# Fitting an antibody to an acidic patch on an AsnC/Lrp domain

How does an antibody grip a surface where carboxylates crowd around exposed backbone and small nonpolar patches? Polar groups shed water as they are buried, and they need new partners in return. That is the problem posed by this site on an Asgard group protein containing an AsnC/Lrp transcription regulator ligand binding domain. All structures and binding outcomes here are predictions, untested by experiment.

Target sequence: MITAFVSLSVAPGSDEDIVKKVINDSIVSEAWLTTGEFDVLLILVAHDAEQVNDYVSKNLRELEDVIRIVVTFGLESIRRVS

Starting antibody Fv: VH: EVQLVQSGAEVKKPGESLKISCKGSGYISIDYRIGWVRQMPGKGLEWMGIISMEYLYARYSPSFQGQVTISADKSITTAYLQWSSLKASDTAMYYCARQPTKGFGGALDLWGQGTLVTVSS VL: DIVMTQTPLSSPVTLGQPASISCRSSQSLVDDNGRSRLSWLQQRPGQPPRLLIYEGSKRFSGVPDRFSGSGAGTDFTLKISRVEAEDVGVYYCMQGFQRHATFGGGTKVEIK

Co-folded model of the target and the binder:
Amino acid sequence: MITAFVSLSVAPGSDEDIVKKVINDSIVSEAWLTTGEFDVLLILVAHDAEQVNDYVSKNLRELEDVIRIVVTFGLESIRRVS
Amino acid sequence: EVQLVQSGAEVKKPGESLKISCKGSGYISIDYRIGWVRQMPGKGLEWMGIISMEYLYARYSPSFQGQVTISADKSITTAYLQWSSLKASDTAMYYCARQPTKGFGGALDLWGQGTLVTVSS
Amino acid sequence: DIVMTQTPLSSPVTLGQPASISCRSSQSLVDDNGRSRLSWLQQRPGQPPRLLIYEGSKRFSGVPDRFSGSGAGTDFTLKISRVEAEDVGVYYCMQGFQRHATFGGGTKVEIK
């Protein structure tokens, strides 16, 4: 399994609409409304990069309110050891 | 008929509160967002903010953040623009306009008639 | 926020002659699907604005074909092929590319 971080910029007033459309897709682990250059951050958990790219192209890029998409793949998870 | 009808003109004093309305009819409310636009006398158009009619989440231009409140009652297809304390500089024409959630590239395809707000001491 | 700059500020035109209005954005308005998130509005004297052109070049329903939009990226043009008396007013470009839309400063078209 791999993790991808998908940042979306979206049309005015559309950020929550987009989250509601995608949050129940099995590949979507989390969705965040964000400040800054982007408006929405999706955390995807997938079998491989092909599954991520296929999801992005078929389910996100087709959404009319989506302006820009940036996909960043997680290389290694580093967490605090308690 | 498909239309946006705004509340009537207002004459107010500085420090007073005000809530103006924009009622849509003839279309499905959740298919559109409602934006608010200010036009000061003799000046251009200023985008103030927009609200999703489905989820009632508002977004504001930085210039208007904290200055006004945009809200809505989707059961009556009505959006509101509200001031807690008016200033003389709030004297302007205020338009509502709808943004389709599909197509049109974020354009504002239908506009209300405008609400003139006059604030004078 | 994206700054929208219109030129000229005023365009006096003889009836029946063409008019051309320019709009420049501080960054590209083309989304990842190649659509321009730019629209043109007309505001006749004493009236609310109305939509003329969306997605850079697409004419809105009921808008006469003498109005045309062109351009891509950061440079956009609204043309009126033959100005009529009813075309007097102020024309605005608007971007719907970011979470905060912005308007151009406006171009006044008037009959000389």

Numbering runs sequentially along each chain rather than following an antibody scheme. Antibody residues are marked HC (heavy chain) or LC (light chain), and unmarked residues belong to the target.

## The CDR3 loops

Binding is first examined for LC R99T, and the prediction is a large loss relative to the starting design, which remains the baseline. The arginine forms a salt bridge with D39 and hydrogen bonds to the backbone of G36 and F38. With threonine, the complex cannot be modelled reliably, probably because a short, neutral side chain supplies neither the reach nor the charge.

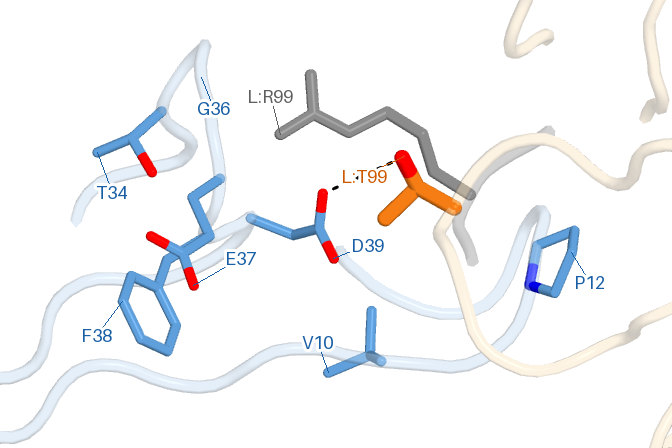
LC R99T near G36, F38 and D39, with the old side chain gray, the new one orange and target residues blue. Here and below, any dashes link polar atoms that lie close in one sampled model; some don't hold up in repeat predictions, and the text doesn't count them.

When HC G103H + LC G96N is introduced, predicted binding improves, and this mutant becomes the baseline. HC position 103 gives up its backbone hydrogen bond to E64, while HC G105 gains one, suggesting a shift in the loop. LC N96, like the glycine before it, only grazes A11, P12 and I67. This comparison cannot divide the credit between the mutations.

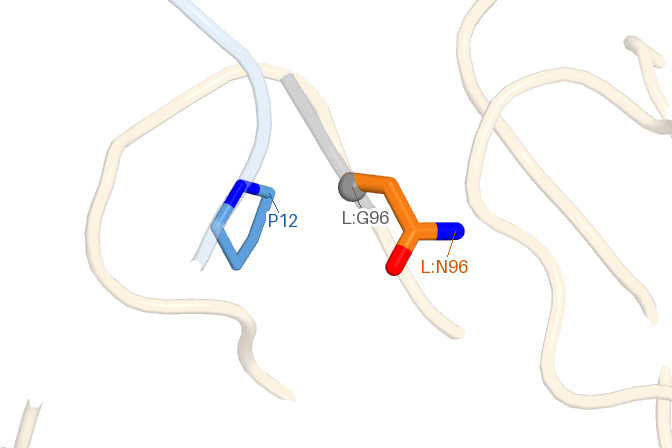
LC G96N beside target P12.

The short version for the reversion HC H103G: likely worse binding. The backbone bond to E64 moves back from HC G105 to HC G103. The histidine therefore helps in this setting and is kept. Since it hardly meets E64, it may act through loop shape.

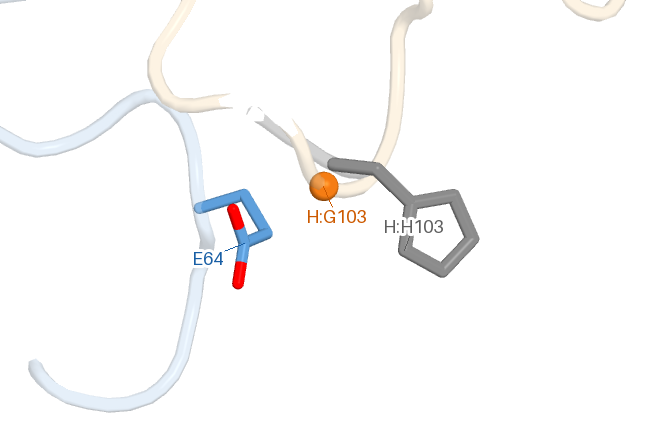
HC H103G beside target E64.

Relative to the baseline, HC Q99T + HC T101P + LC N96G weakens the predicted association and is dropped. HC T99 loses a faint contact with P12, while the other mutated positions stay marginal. The E64 bond again leaves HC G105 for HC position 103, perhaps because proline restricts the backbone, though no single cause is isolated.

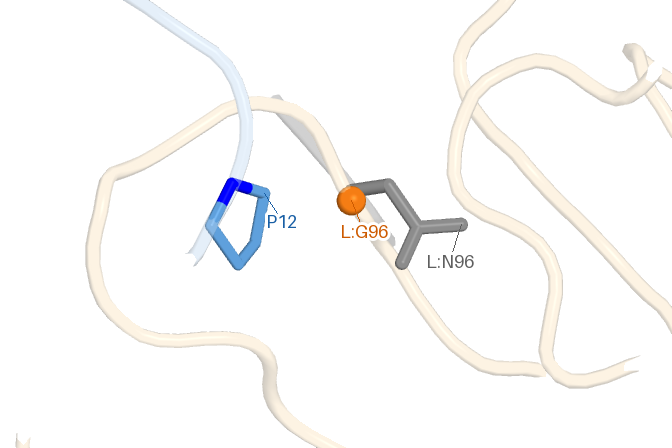
LC N96G beside target P12.

## HC CDR2 and the target helix

For HC Y55V, the computed result is a gain in binding. Tyrosine lies against D17 and K20 on the target helix; valine keeps both contacts and adds E16. Neighbouring HC E54 now rests against K20 and forms a salt bridge with it, so the smaller side chain may leave room for those charges to pair. This mutant is the new baseline.

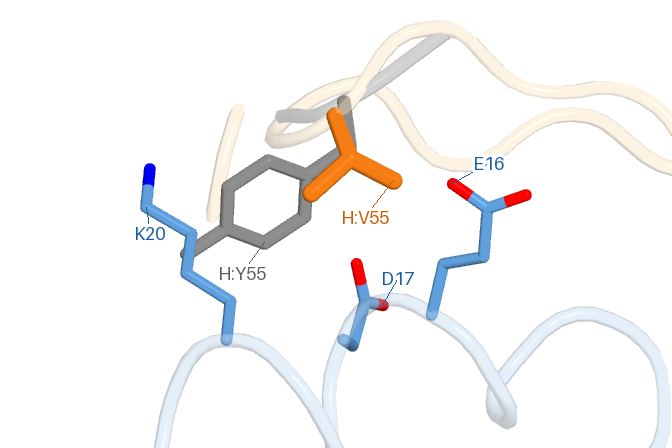
HC Y55V with target E16, D17 and K20.

## The target surface from E64 to I67

When HC S29I + LC F97M enters the baseline, predicted binding declines, and neither mutation is kept. HC position 29 has no lasting target contact in either form. Methionine still meets I67, but LC R37 loses its packing there and HC V55 leaves K20. New contacts from LC R35 to the E64 backbone and LC N96 to P12 apparently do not compensate. A rigid ring may organize this patch better than a flexible chain.

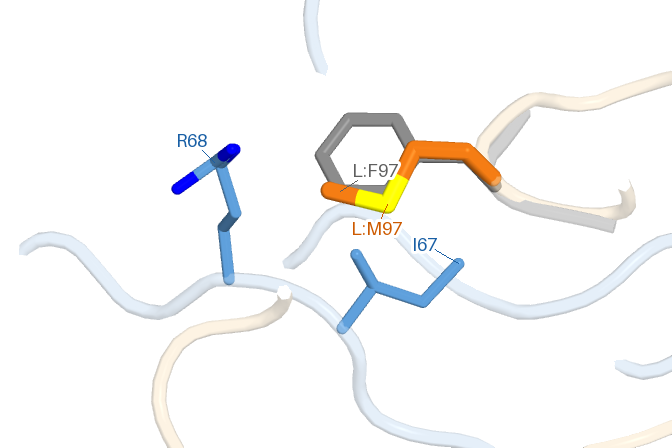
LC F97M with target I67 and R68.

The verdict on HC G106Q + LC F97M: likely much worse binding, so the baseline stands. The glutamine finds no steady partner, whereas glycine brushed E64. HC F104 settles against A11, P12 and E64, but HC G105 loses its E64 bond, suggesting a rearranged loop. Methionine holds I67, while the packing of LC R37 on I67 and HC V55 on K20 again disappears.

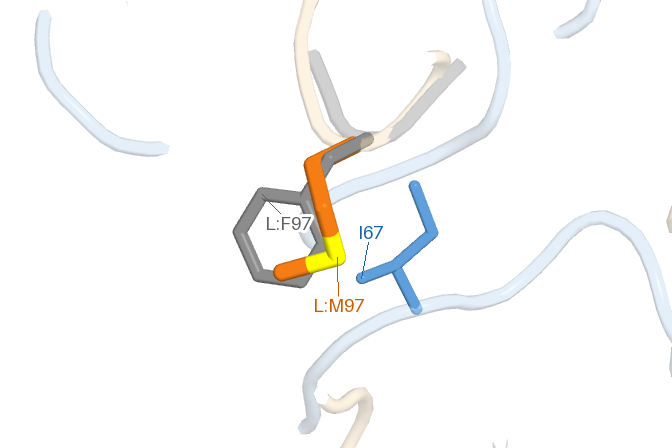
LC F97M against target I67.

Compared with the baseline, HC Y57N + LC D32Y + LC R37W greatly weakens the modelled association and is discarded. No dependable pose emerges, so only the old contacts offer clues. HC Y57 lies against E16, LC D32 hydrogen bonds to the backbone of I67 and I69, and LC R37 to that of E64. Bulky aromatics may fit poorly along this exposed backbone.

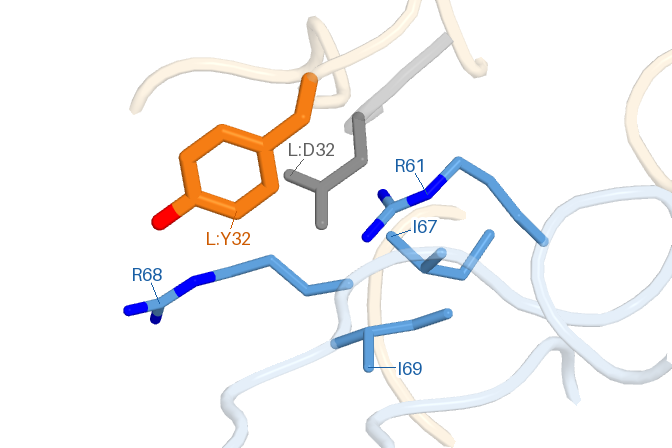
LC D32Y laid onto the baseline pose, near target R61, I67, R68 and I69.

Examining HC H103G + LC F97M gives a large predicted loss in binding, leaving the baseline unchanged. Methionine preserves the I67 contact, and the E64 bond moves from HC G105 to HC G103, as in the lone reversion. HC R59 also loses a salt bridge with E16. These changes seem to outweigh both new LC R35 packing on E64 and relief of the repulsion between LC E55 and E64.

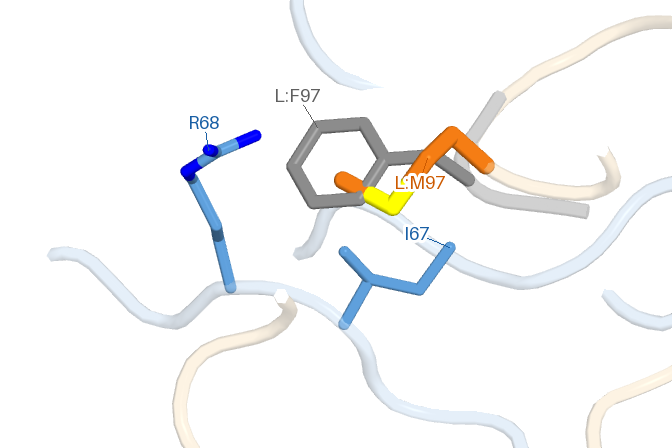
LC F97M beside target I67 and R68.

When HC T101V + HC H103G + HC G106Q is introduced, predicted binding improves, and all three mutations pass into the baseline. HC Q106 now packs against E64 and hydrogen bonds to D65, a natural pairing of amide and carboxylate. HC G103 takes over the E64 backbone bond, and LC N96 closes onto P12, although HC E54 packs less against K20. HC V101, like threonine, only skims E64 and D65.

Both HC H103G and HC G106Q have appeared in losing mutants. A plausible reading is that glutamine reaches its partners only when the surrounding residues allow it.

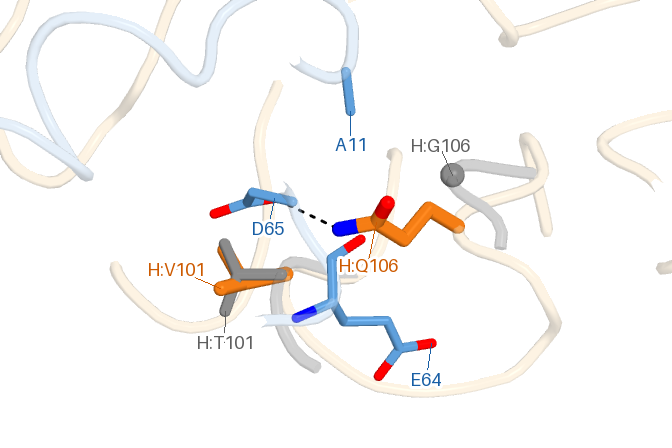
HC G106Q and HC T101V with target A11, E64 and D65.

## Around P12 and the neighbouring acids

In brief, for HC Q99Y: likely far worse binding, so glutamine stays. Its hydrogen bond to the P12 backbone gives way to ring packing, and HC Q106 loses its hold on E64 and D65. HC E54 also approaches the like-charged D17. The larger ring appears to disrupt a polar network.

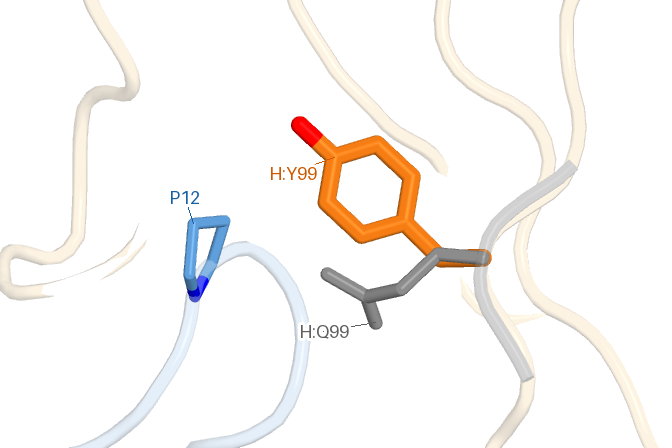
HC Q99Y beside target P12.

Relative to the baseline, HC Q99E + HC Q106G + LC N96A sharply weakens the predicted association and is set aside. The mutant has no reliable bound arrangement. It removes the amides that meet P12, E64 and D65 and adds negative charge near an acidic surface, any of which could contribute.

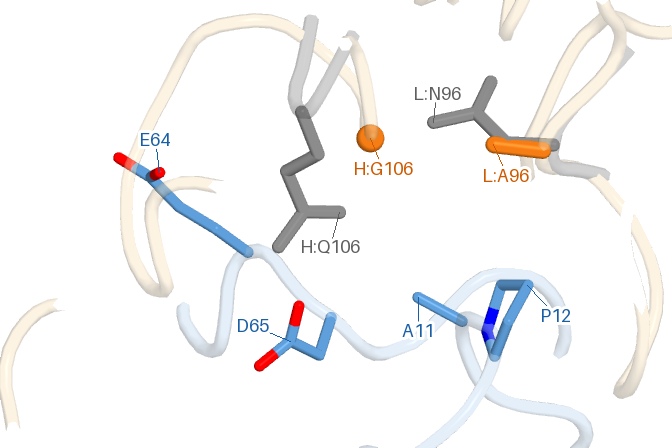
LC N96A and HC Q106G with target A11, P12, E64 and D65.

For HC I50W + HC Y57H + LC N33W, the computed result is a large loss of binding, and none is retained. Beforehand, HC I50 contacts P12, HC Y57 contacts E16, and LC N33 hydrogen bonds to the R61 backbone. The tryptophans may overcrowd these positions, but without a trustworthy pose that remains a guess.

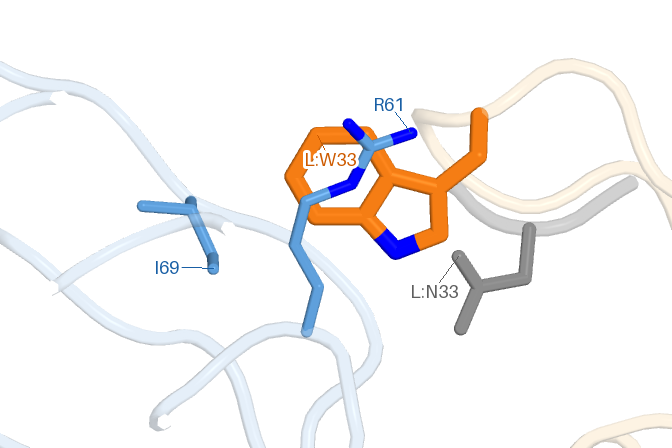
LC N33W near target R61 and I69.

With HC R33N + HC R59G + HC G103K, predicted binding declines steeply, and the baseline holds. HC R33 ordinarily forms salt bridges with D17 and D65, as HC R59 does with D15 and E16, while HC G103 bonds to E64 through its backbone. The mutant cannot be placed with confidence, suggesting that a lysine elsewhere does not replace well-positioned arginines.

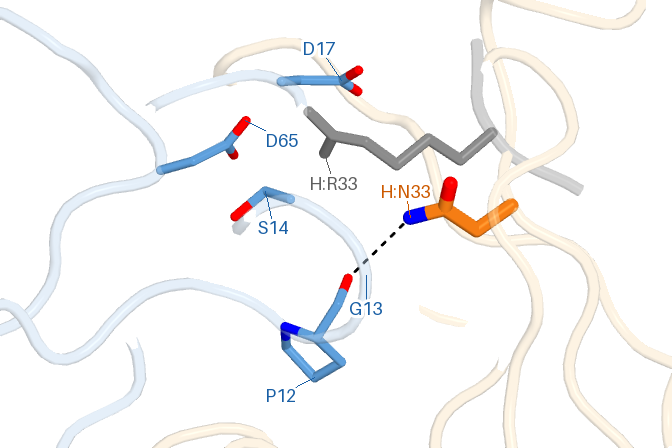
HC R33N among target G13, S14, D17 and D65.

The short version for HC R33Y + HC I50F: likely far worse binding, and the pair is rejected. Again no convincing complex emerges. Tyrosine cannot reproduce the arginine's salt bridges and may forfeit its bond to the G13 backbone, while phenylalanine adds bulk beside P12. Either mutation could be responsible.

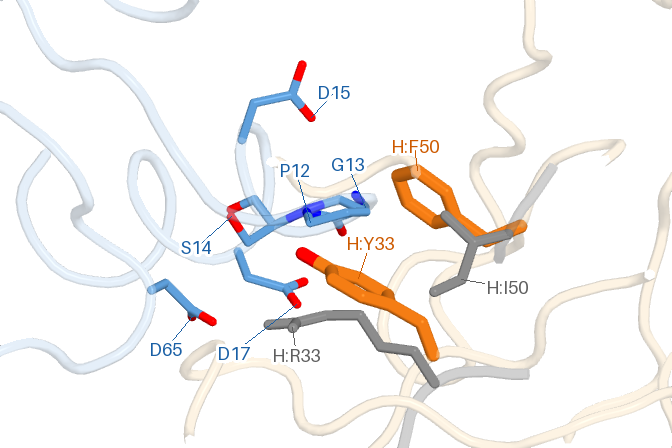
HC R33Y + HC I50F laid onto the baseline pose, near target P12, G13, D17 and D65.

## The D65 loop and adjoining strand

Against the baseline, HC Q106G greatly weakens the predicted association, so glutamine is retained. Glycine loses the contacts with E64 and D65, and both HC Q99 and LC N96 loosen their hold on P12. This single reversion isolates the value of HC Q106 in the present loop and suggests that it also steadies its neighbours.

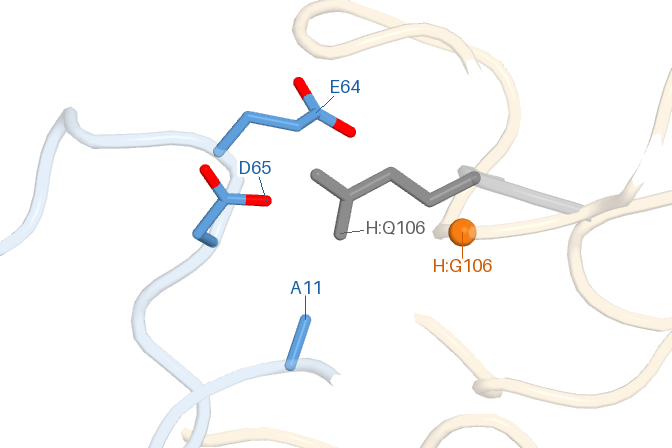
HC Q106G with target A11, E64 and D65.

Binding is examined for LC D31Y, and the prediction is a large loss, so aspartate stays. Both side chains touch I67, but with tyrosine, adjacent LC D32 loses its backbone bond to I67 and its packing against I67 and R68. New backbone contacts, from LC Q98 to E37 and LC R99 to V10, apparently cannot make up for the loosened grip on the strand.

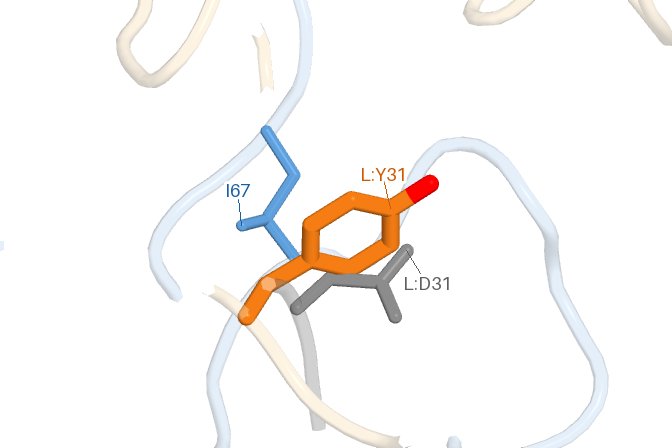
LC D31Y against target I67.

## The whole interface

The best design carries HC Y55V + HC T101V + HC G106Q + LC G96N and is predicted to bind far better than the start.

Its sequence: VH: EVQLVQSGAEVKKPGESLKISCKGSGYISIDYRIGWVRQMPGKGLEWMGIISMEVLYARYSPSFQGQVTISADKSITTAYLQWSSLKASDTAMYYCARQPVKGFGQALDLWGQGTLVTVSS VL: DIVMTQTPLSSPVTLGQPASISCRSSQSLVDDNGRSRLSWLQQRPGQPPRLLIYEGSKRFSGVPDRFSGSGAGTDFTLKISRVEAEDVGVYYCMQNFQRHATFGGGTKVEIK

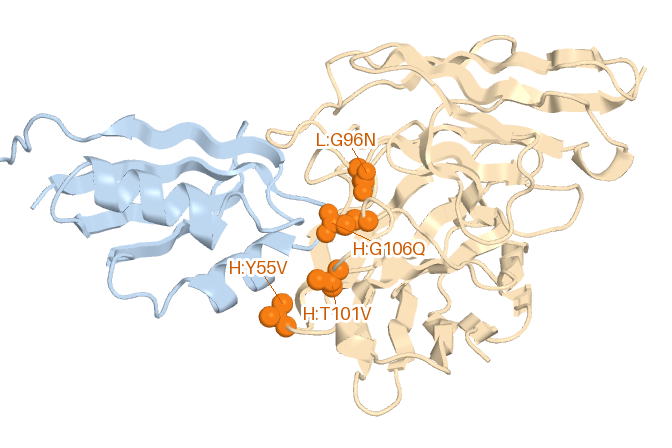
The final complex, with the target pale blue, the antibody pale orange and side chains that differ from the start as orange spheres.

The predictions favor long, positive side chains facing the target's acids: LC R99 at D39 and, on evidence from combined mutations, HC R33 and HC R59 at the helix. They favor amides in HC CDR3, with HC Q99 bonding to the P12 backbone and HC Q106 engaging E64 and D65 when accompanied by HC V101 and HC G103. Compact HC V55 suits the helix. Around I67, the preferred arrangement keeps the small, polar LC D31 and LC D32 and probably the ring of LC F97, whose replacement is never tested alone.

They disfavor removing those arginines or adding bulky aromatics beside P12 and the I67 strand, where a larger side chain can cost the hydrogen bonds its neighbours make.